The target is a Bacillaceae protein containing a transposase IS110-like N-terminal domain. The site is a largely helical surface where exposed hydrophobic side chains lie among charged ones, and the binder is a helical minibinder of 92 residues.

Target sequence: MEVLIERCAGLDVHSETIVACALIGSKDDGLIKETETFPTMTKDLFRLLKWLEDRDITHIAMESTGVYWKPVFNILEDFFDITLANAQRIKNVPGRKTDVSDAEWIAKLLRYGLIEKSFVPPADIRELRYL

Starting binder: DFIEALYELMELKRKLNSGEITFEEFMEAHRELVKKYPEIRRLILKFNFGVGKRRSPEFKRLTQELYEKAQKGDDEALDKFYDLSIEFGKKQ

Structure prediction before any mutation:
């Protein structure tokens, strides 16, 4: 399976925490996996942004289920290529090992080009403010 | 510092989205913010910055060299990048 995106991250967003899993490496290099958990306050989202930037992340994926992804999307959308994915489509991709976290699974699907965007939200949803 | 710059950027984006400032006013303020905080310059420029993320292949091609020079601190290239961004944004 060919690597589509060599520097990507999966974000597993909840009400009080965000788990970020970065997957870094070409097909010929060893894969580097780094995982960190962040709270959901604005200052923590800026720390997440810096964490991604420090790792030269280019592409991010997250689920668009519920409302908790919106403030994360609004802060990150100008700096990274973000794929919003339907949770059902992520769940229906075969081959997930039982010890793989949600954030890592999302990152793997993005890395190999196995995620289709579920929806580009309307501008009014993208303008939600947490500042 | 980096975090302060992000707070200012988010406030600027809020003003644009609420209609408090126009797209041109936003881009001029954004240009000044990038000059004020050199530490965020690379971050701000790397994603083909601009309101209206549906950038044409023509815009991306025309701005690629300017982006690369601006990343290295070329302020003439930075100014031209913003001028083109404003011009292309009027098509939105």
């Amino acid at each position: 399976m060919e690597v589509l995106i060599e520097r990507c991250a999966g974000l597993d967003v909840h009400s009080e925490t965000i788990v970020a899993c970065a997957l870094i490496g070409s097909k010929d290099d060893g894969l580097i996996k780094e995982t960190e958990t962040f709270p959901t306050m604005t200052k923590d989202l800026f720390r997440l942004l810096k964490w991604l930037e420090d790792r030269d992340i280019t592409h991010i994926a997250m689920e668009s289920t519920g409302v908790y992804w919106k403030p994360v999307f609004n802060i990150l959308e100008d700096f990274f290529d973000i794929t919003l994915a339907n949770a059902q489509r992520i769940k229906n991709v075969p081959g997930r090992k039982t010890d793989v976290s949600d954030a890592e699974w999302i990152a793997k699907l993005l890395r190999y080009g196995l995620i289709e965007k579920s929806f580009v939200p309307p501008a009014d949803i993208r303008e939600l403010r947490y500042l | 510092d980096f975090i302060e710059a992000l707070y200012e950027l988010m406030e600027l984006k809020r003003k644009l989205n609420s209609g408090e400032i126009t797209f041109e006013e936003f881009m001029e303020a954004h240009r000044e913010l990038v000059k004020k905080y050199p530490e965020i310059r690379r971050l701000i420029l790397k994603f083909n910055f601009g309101v209206g993320k549906r950038r044409s292949p023509e815009f991306k091609r025309l701005t690629q060299e300017l982006y690369e020079k601006a990343q290295k601190g070329d302020d003439e290239a930075l100014d031209k990048f913003y001028d083109l961004s404003i011009e292309f944004g009027k098509k939105q």

At the start, binder helix 1 lays F2, I3, L6, Y7, L9 and M10 across target F46, L49, K50 and F79, while its K13 forms a salt bridge with target D78. Binder helix 3 also covers target F79, using L43, I44 and F47, and its R42 and K46 pair with target D56 and E53, respectively.

All structures and binding outcomes here are computational estimates, and none has been measured. Each trial makes substitutions in the template, the best binder so far, and is compared with it.

## Trial 1: L43Y

L43Y, in binder helix 3, leaves predicted binding about the same. The leucine rests against target L49, E53 and F79, whereas the larger tyrosine keeps only E53. The binder shifts, and its F2 gains contact with target F46, which may offset the lost hydrophobic packing. The starting design remains the template.

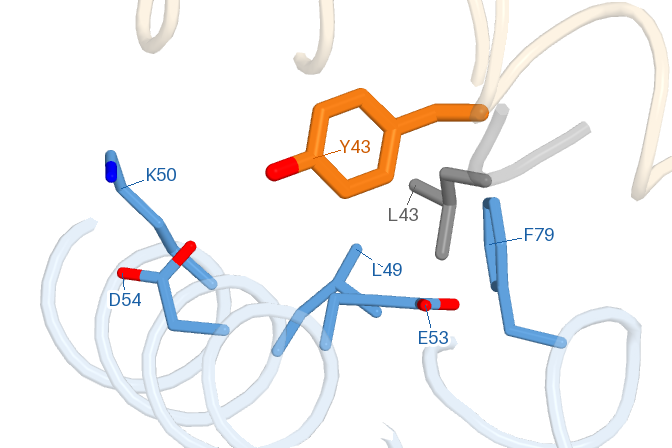
Binder L43Y near target L49, E53 and F79, with the old side chain in gray, the new one in orange and target residues in blue. Throughout, dashed lines are the polar contacts of just the one model drawn; the text follows the consensus of the predictions, so the two can differ.

## Trial 2: Y7V

With Y7V in helix 1, the binder is predicted to bind about as well as before. The tyrosine lies against target F46, which the short valine only grazes. In the shifted pose, binder V51 meets target F79 and F80, so packing lost at one end of the site may be recovered at the other. The template keeps Y7.

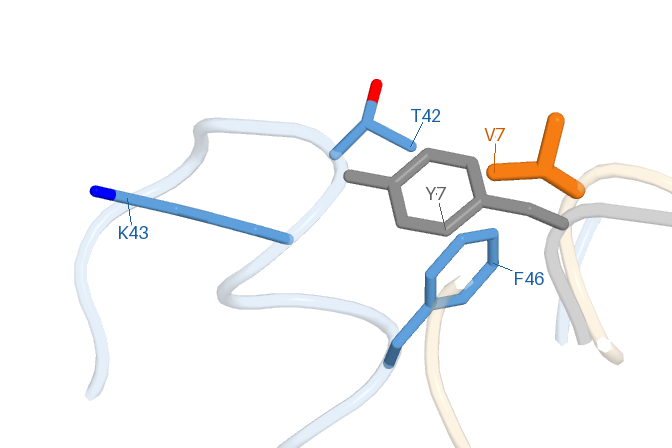
Binder Y7V beside target T42, K43 and F46.

## Trial 3: K53R

The helix 3 substitution K53R makes no appreciable difference to predicted binding. Lysine sits against target D78, while arginine keeps the positive charge but only brushes target R126 and E127. The original contact therefore seems to contribute little, and the substitution is not carried forward.

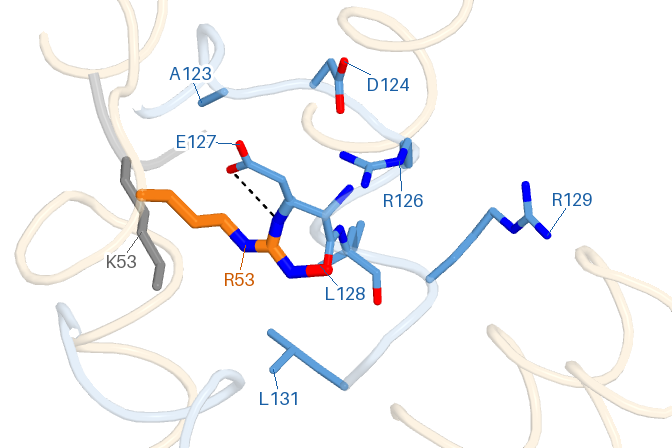
Binder K53R with the target stretch that includes R126, E127 and L128.

## Trial 4: L6F

L6F, in helix 1, is predicted to diminish binding sharply. Leucine nestles against target F46 and L49, within the hydrophobic patch. The phenylalanine variant cannot be placed reliably on the target, so its contacts are unknown. A plausible reading is that the rigid ring is too bulky for the space leucine fills. L6 stays.

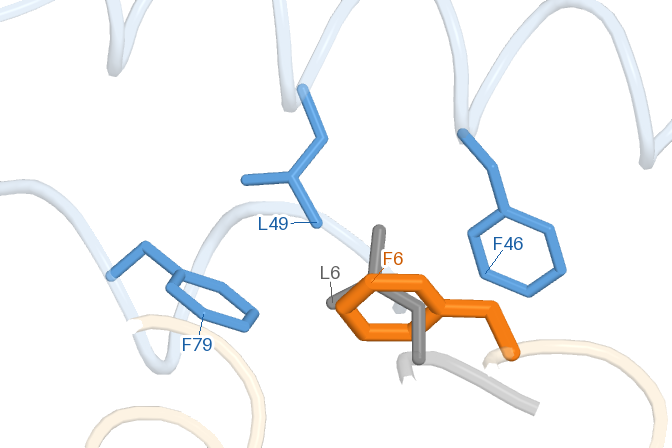
Binder L6F with target F46, L49 and F79.

## Trial 5: I3W

Predicted binding is essentially unchanged by I3W, near the start of helix 1. Isoleucine contacts target F46, and the broad tryptophan ring extends that contact to R47 and K50. However, the pose moves, separating binder Y7 from target F46 and binder L43 from target L49. The gains and losses appear to cancel, and the template is unchanged.

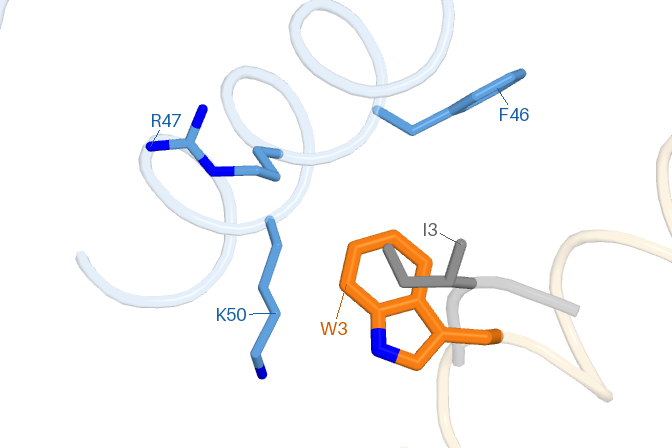
Binder I3W alongside target F46, R47 and K50.

## Trial 6: F2Y and I3E

Together, F2Y and I3E in helix 1 are predicted to boost binding greatly. Binder F2 lies against target L49 and K50. Y2 instead lies against F46 and K50 and adds a hydrogen bond to the K50 backbone. At binder position 3, isoleucine's packing against target F46 gives way to a glutamate that only skims K43 and F46.

Tyrosine offers both an aromatic face and a hydroxyl, a combination that may suit the edge of a hydrophobic patch. Glutamate may benefit from the target's nearby positive charges. Neither substitution is tried alone, so the credit cannot be divided. Both enter the template.

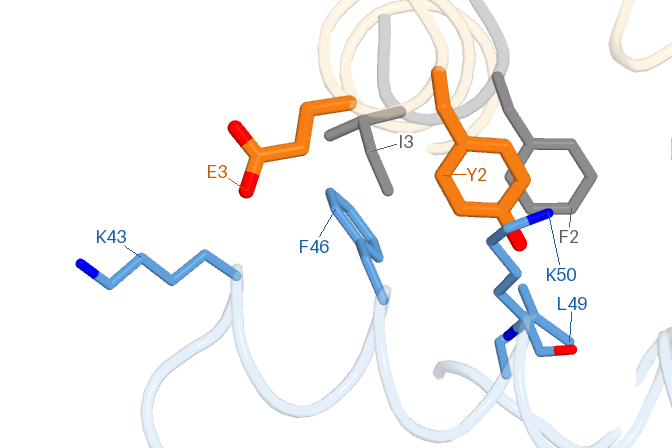
Binder F2Y and I3E with target K43, F46, L49 and K50.

## Trial 7: L9M

The L9M variant, altered midway along helix 1, is predicted to bind better. Both leucine and methionine contact target F79, so the contacts alone do not explain the gain. The longer, unbranched methionine may adapt more easily to the aromatic ring. M9 joins Y2 and E3 in the template.

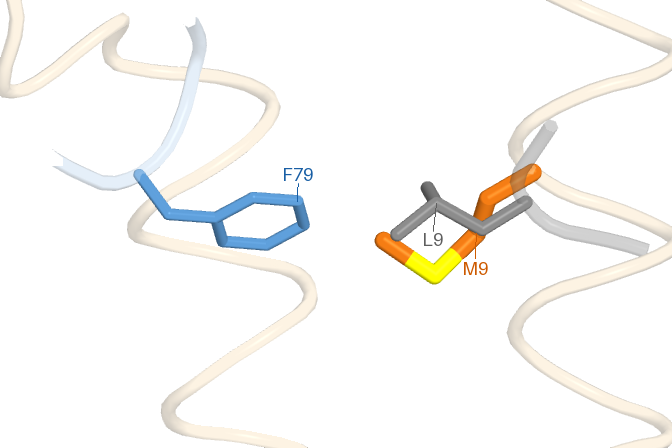
Binder L9M next to target F79.

## Trial 8: L6M

L6M, the same exchange about one helical turn earlier, is predicted to diminish binding. Methionine retains leucine's contacts with target F46 and L49, but binder M10 loses its contact with target F79. Taken with L6F, this suggests that position 6 depends on leucine's shape as well as its hydrophobicity, and that a change here can unsettle neighboring packing. The template retains L6.

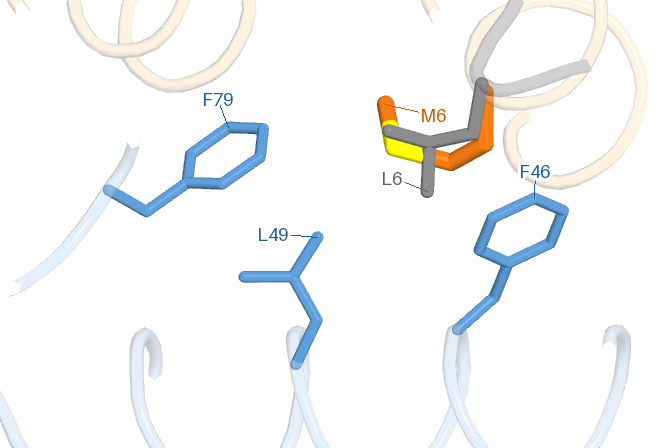
Binder L6M among target F46, L49 and F79.

## Trial 9: E3D and F23D

A binder carrying E3D in helix 1 and F23D in helix 2 is predicted to bind much worse. In the current template, E3 rests against target F46. The shorter aspartate keeps that contact and adds a salt bridge to target R47. Binder F23 contacts target L131, but D23 finds no lasting partner.

The pose shifts as well. Binder K13 gains packing against target D78, while binder M10 leaves target F79 and binder R54 loses both its packing and its salt bridge with target E77. Putting a charge in place of a hydrophobic ring may be the costly step, although the pair does not isolate it. Neither substitution is kept.

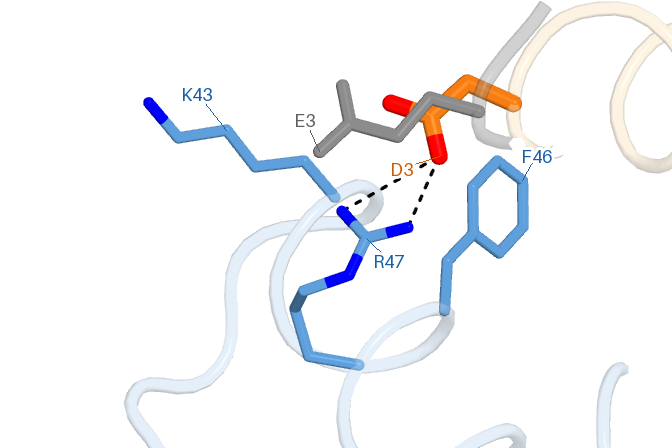
Binder E3D near target K43, F46 and R47.

## Trial 10: L6F and L16E

Combining L6F with L16E, both in helix 1, is predicted to diminish binding severely. In the template, L6 sits against target F46 and L49, and L16 has no consistent contact with the target. No dependable pose emerges for the variant. L6F alone has the same effect on the starting design, so it may be sufficient here, and the effect of L16E remains unknown. Both leucines stay.

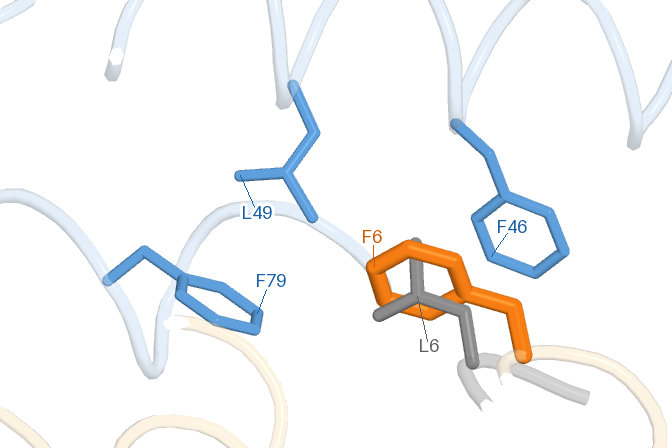
Binder L6F shown with target F46, L49 and F79.

## Trial 11: Y7D and R54K

With Y7D in helix 1 and R54K in helix 3, the design is predicted to bind far worse. Binder Y7 covers target T42 and F46, and aspartate trades this packing for a salt bridge to target K43. Binder R54 lies along target E77 and forms salt bridges with E77, D78 and E127, whereas K54 holds no stable contact. The binder adopts a different pose.

Lysine preserves the charge but lacks arginine's broad guanidinium group, which can engage several carboxylates at once. That difference, the lost aromatic packing, or both could account for the result. The template is left as it is.

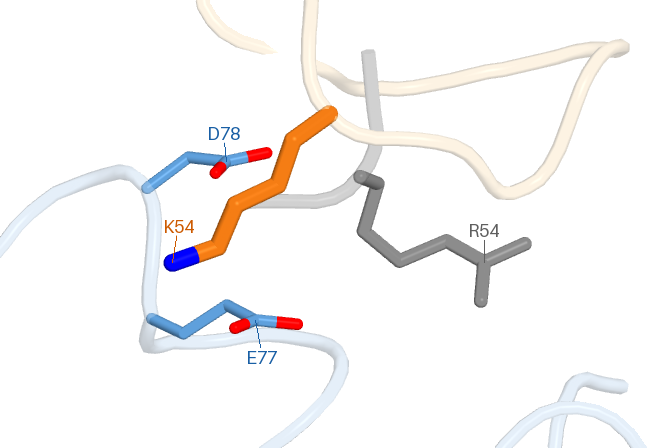
Binder R54K near target E77 and D78, with the old binder laid onto the new pose.

## Trial 12: F88T and Q92L

F88T in helix 5 and Q92L at the binder's C-terminus are together predicted to diminish binding greatly. F88 contacts target L131, and the small, polar threonine does not. Position 92 has no persistent target contact as either glutamine or leucine.

The main interface also changes: binder M10 loses its packing with target F79, binder K46 its hydrogen bond to the F79 backbone, and binder R54 its packing with target E77. F88 may help hold the binder in position, but its role is not separated from that of Q92L. The pair is not adopted.

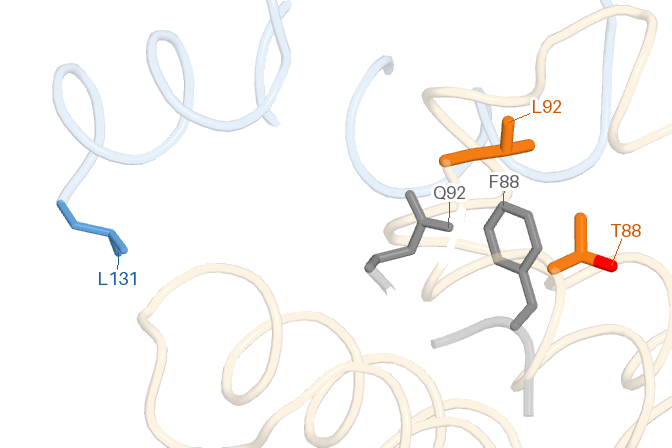
Binder F88T and Q92L with target L131.

## Trial 13: P57A

P57A, in helix 4, is predicted to boost binding. Neither proline nor alanine makes a sustained contact with the target, and the salt bridge from binder R42 to target D56 disappears, so the contacts do not account for the improvement. Alanine restores a backbone NH and relaxes proline's geometric constraint, which might help the neighboring end of helix 3 settle against the target. A57 becomes part of the template.

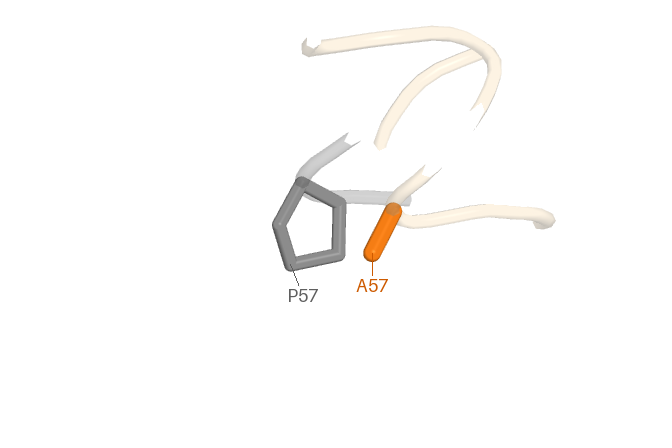
Binder P57A, with no target residue close enough to be drawn.

## Trial 14: K13E and R54K

The variant with K13E in helix 1 and R54K in helix 3 is predicted to bind much worse. In the template, K13 hydrogen-bonds to the side chain and backbone of target N74 and forms salt bridges with E77 and D78. Binder R54 lies against target E77, hydrogen-bonds to its backbone and pairs with D78.

The variant has no trustworthy pose from which to read new contacts. Reversing the charge at position 13 probably brings repulsion from the acidic patch, and lysine may not reproduce arginine's bonding. R54K appears in this trial and in trial 11, but never alone, so its own cost is uncertain. K13 and R54 stay.

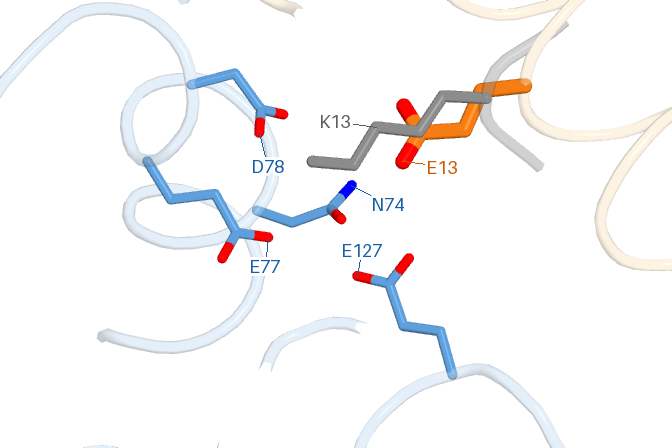
Binder K13E near target N74, E77, D78 and E127, with the variant laid onto the earlier design's pose.

## Trial 15: L43Y

Made on the current template, L43Y in helix 3 is predicted to diminish binding sharply. Leucine contacts target E53 and F79, and with tyrosine the binder has no well-defined placement. The same substitution is neutral in trial 1, where the pose shifts, so its effect depends on the rest of the binder. The substitutions adopted since then may favor an arrangement with less freedom to accommodate the ring. L43 is retained.

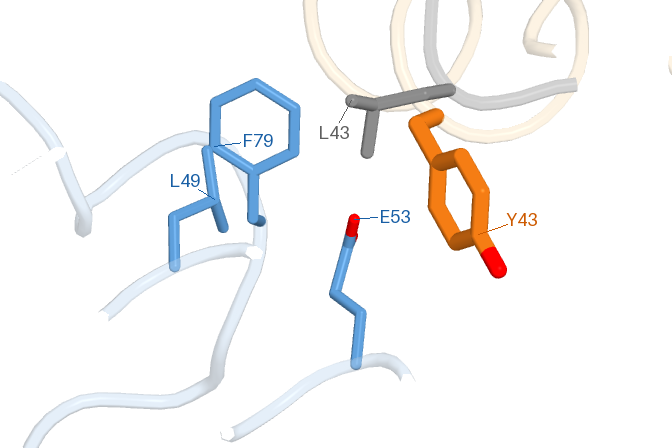
Binder L43Y beside target L49, E53 and F79.

## Trial 16: M9L

M9L restores the starting residue in helix 1, and the variant is predicted to bind worse. In this template, methionine makes only glancing contact with target F79, as does the leucine replacing it. The pose shifts and binder R42 regains its salt bridge with target D56. These contacts offer no clear explanation, but the preference for methionine agrees with trial 7. The template keeps M9.

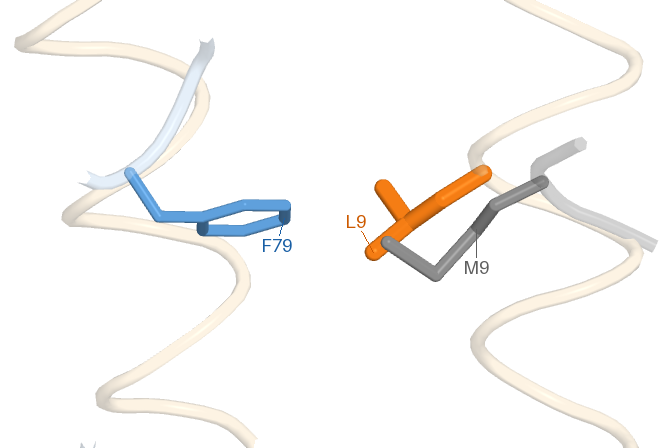
Binder M9L next to target F79.

## The final design

The best design overall is the template from trial 13, carrying F2Y, I3E, L9M and P57A. It is predicted to bind far better than the starting binder, and its interface is modelled with confidence.

Final binder: DYEEALYEMMELKRKLNSGEITFEEFMEAHRELVKKYPEIRRLILKFNFGVGKRRSAEFKRLTQELYEKAQKGDDEALDKFYDLSIEFGKKQ

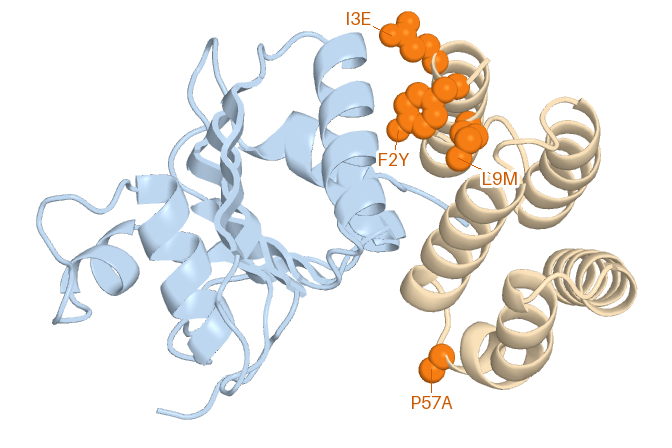
The whole final complex, with the target in pale blue, the binder in pale orange and the side chains that differ from the start as orange spheres.

## What this target wants from a binder

The predictions favor a hydrophobic face, built from binder helices 1 and 3, over target F46, L49 and F79. On helix 1, L6 fits against target F46 and L49, Y7 covers T42 and F46, and M10 spans F46, I75 and F79. On helix 3, L43 and F47 also meet target F79, while V51 rests against D78. Leucine is preferred to methionine or phenylalanine at binder position 6, yet methionine is preferred to leucine at position 9.

Around that face, the predictions favor hydrogen bonds and complementary charge. Binder Y2, favored together with E3, combines aromatic packing with hydrogen bonds to the backbone of target F46 and K50. Binder K13 and R54 bring positive charge to the patch at target E77 and D78, and binder K46 pairs with target E53. Away from the interface, alanine is preferred to proline at binder position 57.

The predictions argue against an aromatic ring at binder position 6, and against tyrosine at 43 in the final design. They also disfavor variants that put acidic residues at binder positions 7, 13 or 23, replace R54 with lysine, or remove the F88 ring from target L131, although all of that evidence comes from paired substitutions. An extra salt bridge is not enough to make a design better here: the variants that gain one to target K43, R47 or D56 also change pose, and all are predicted to bind worse.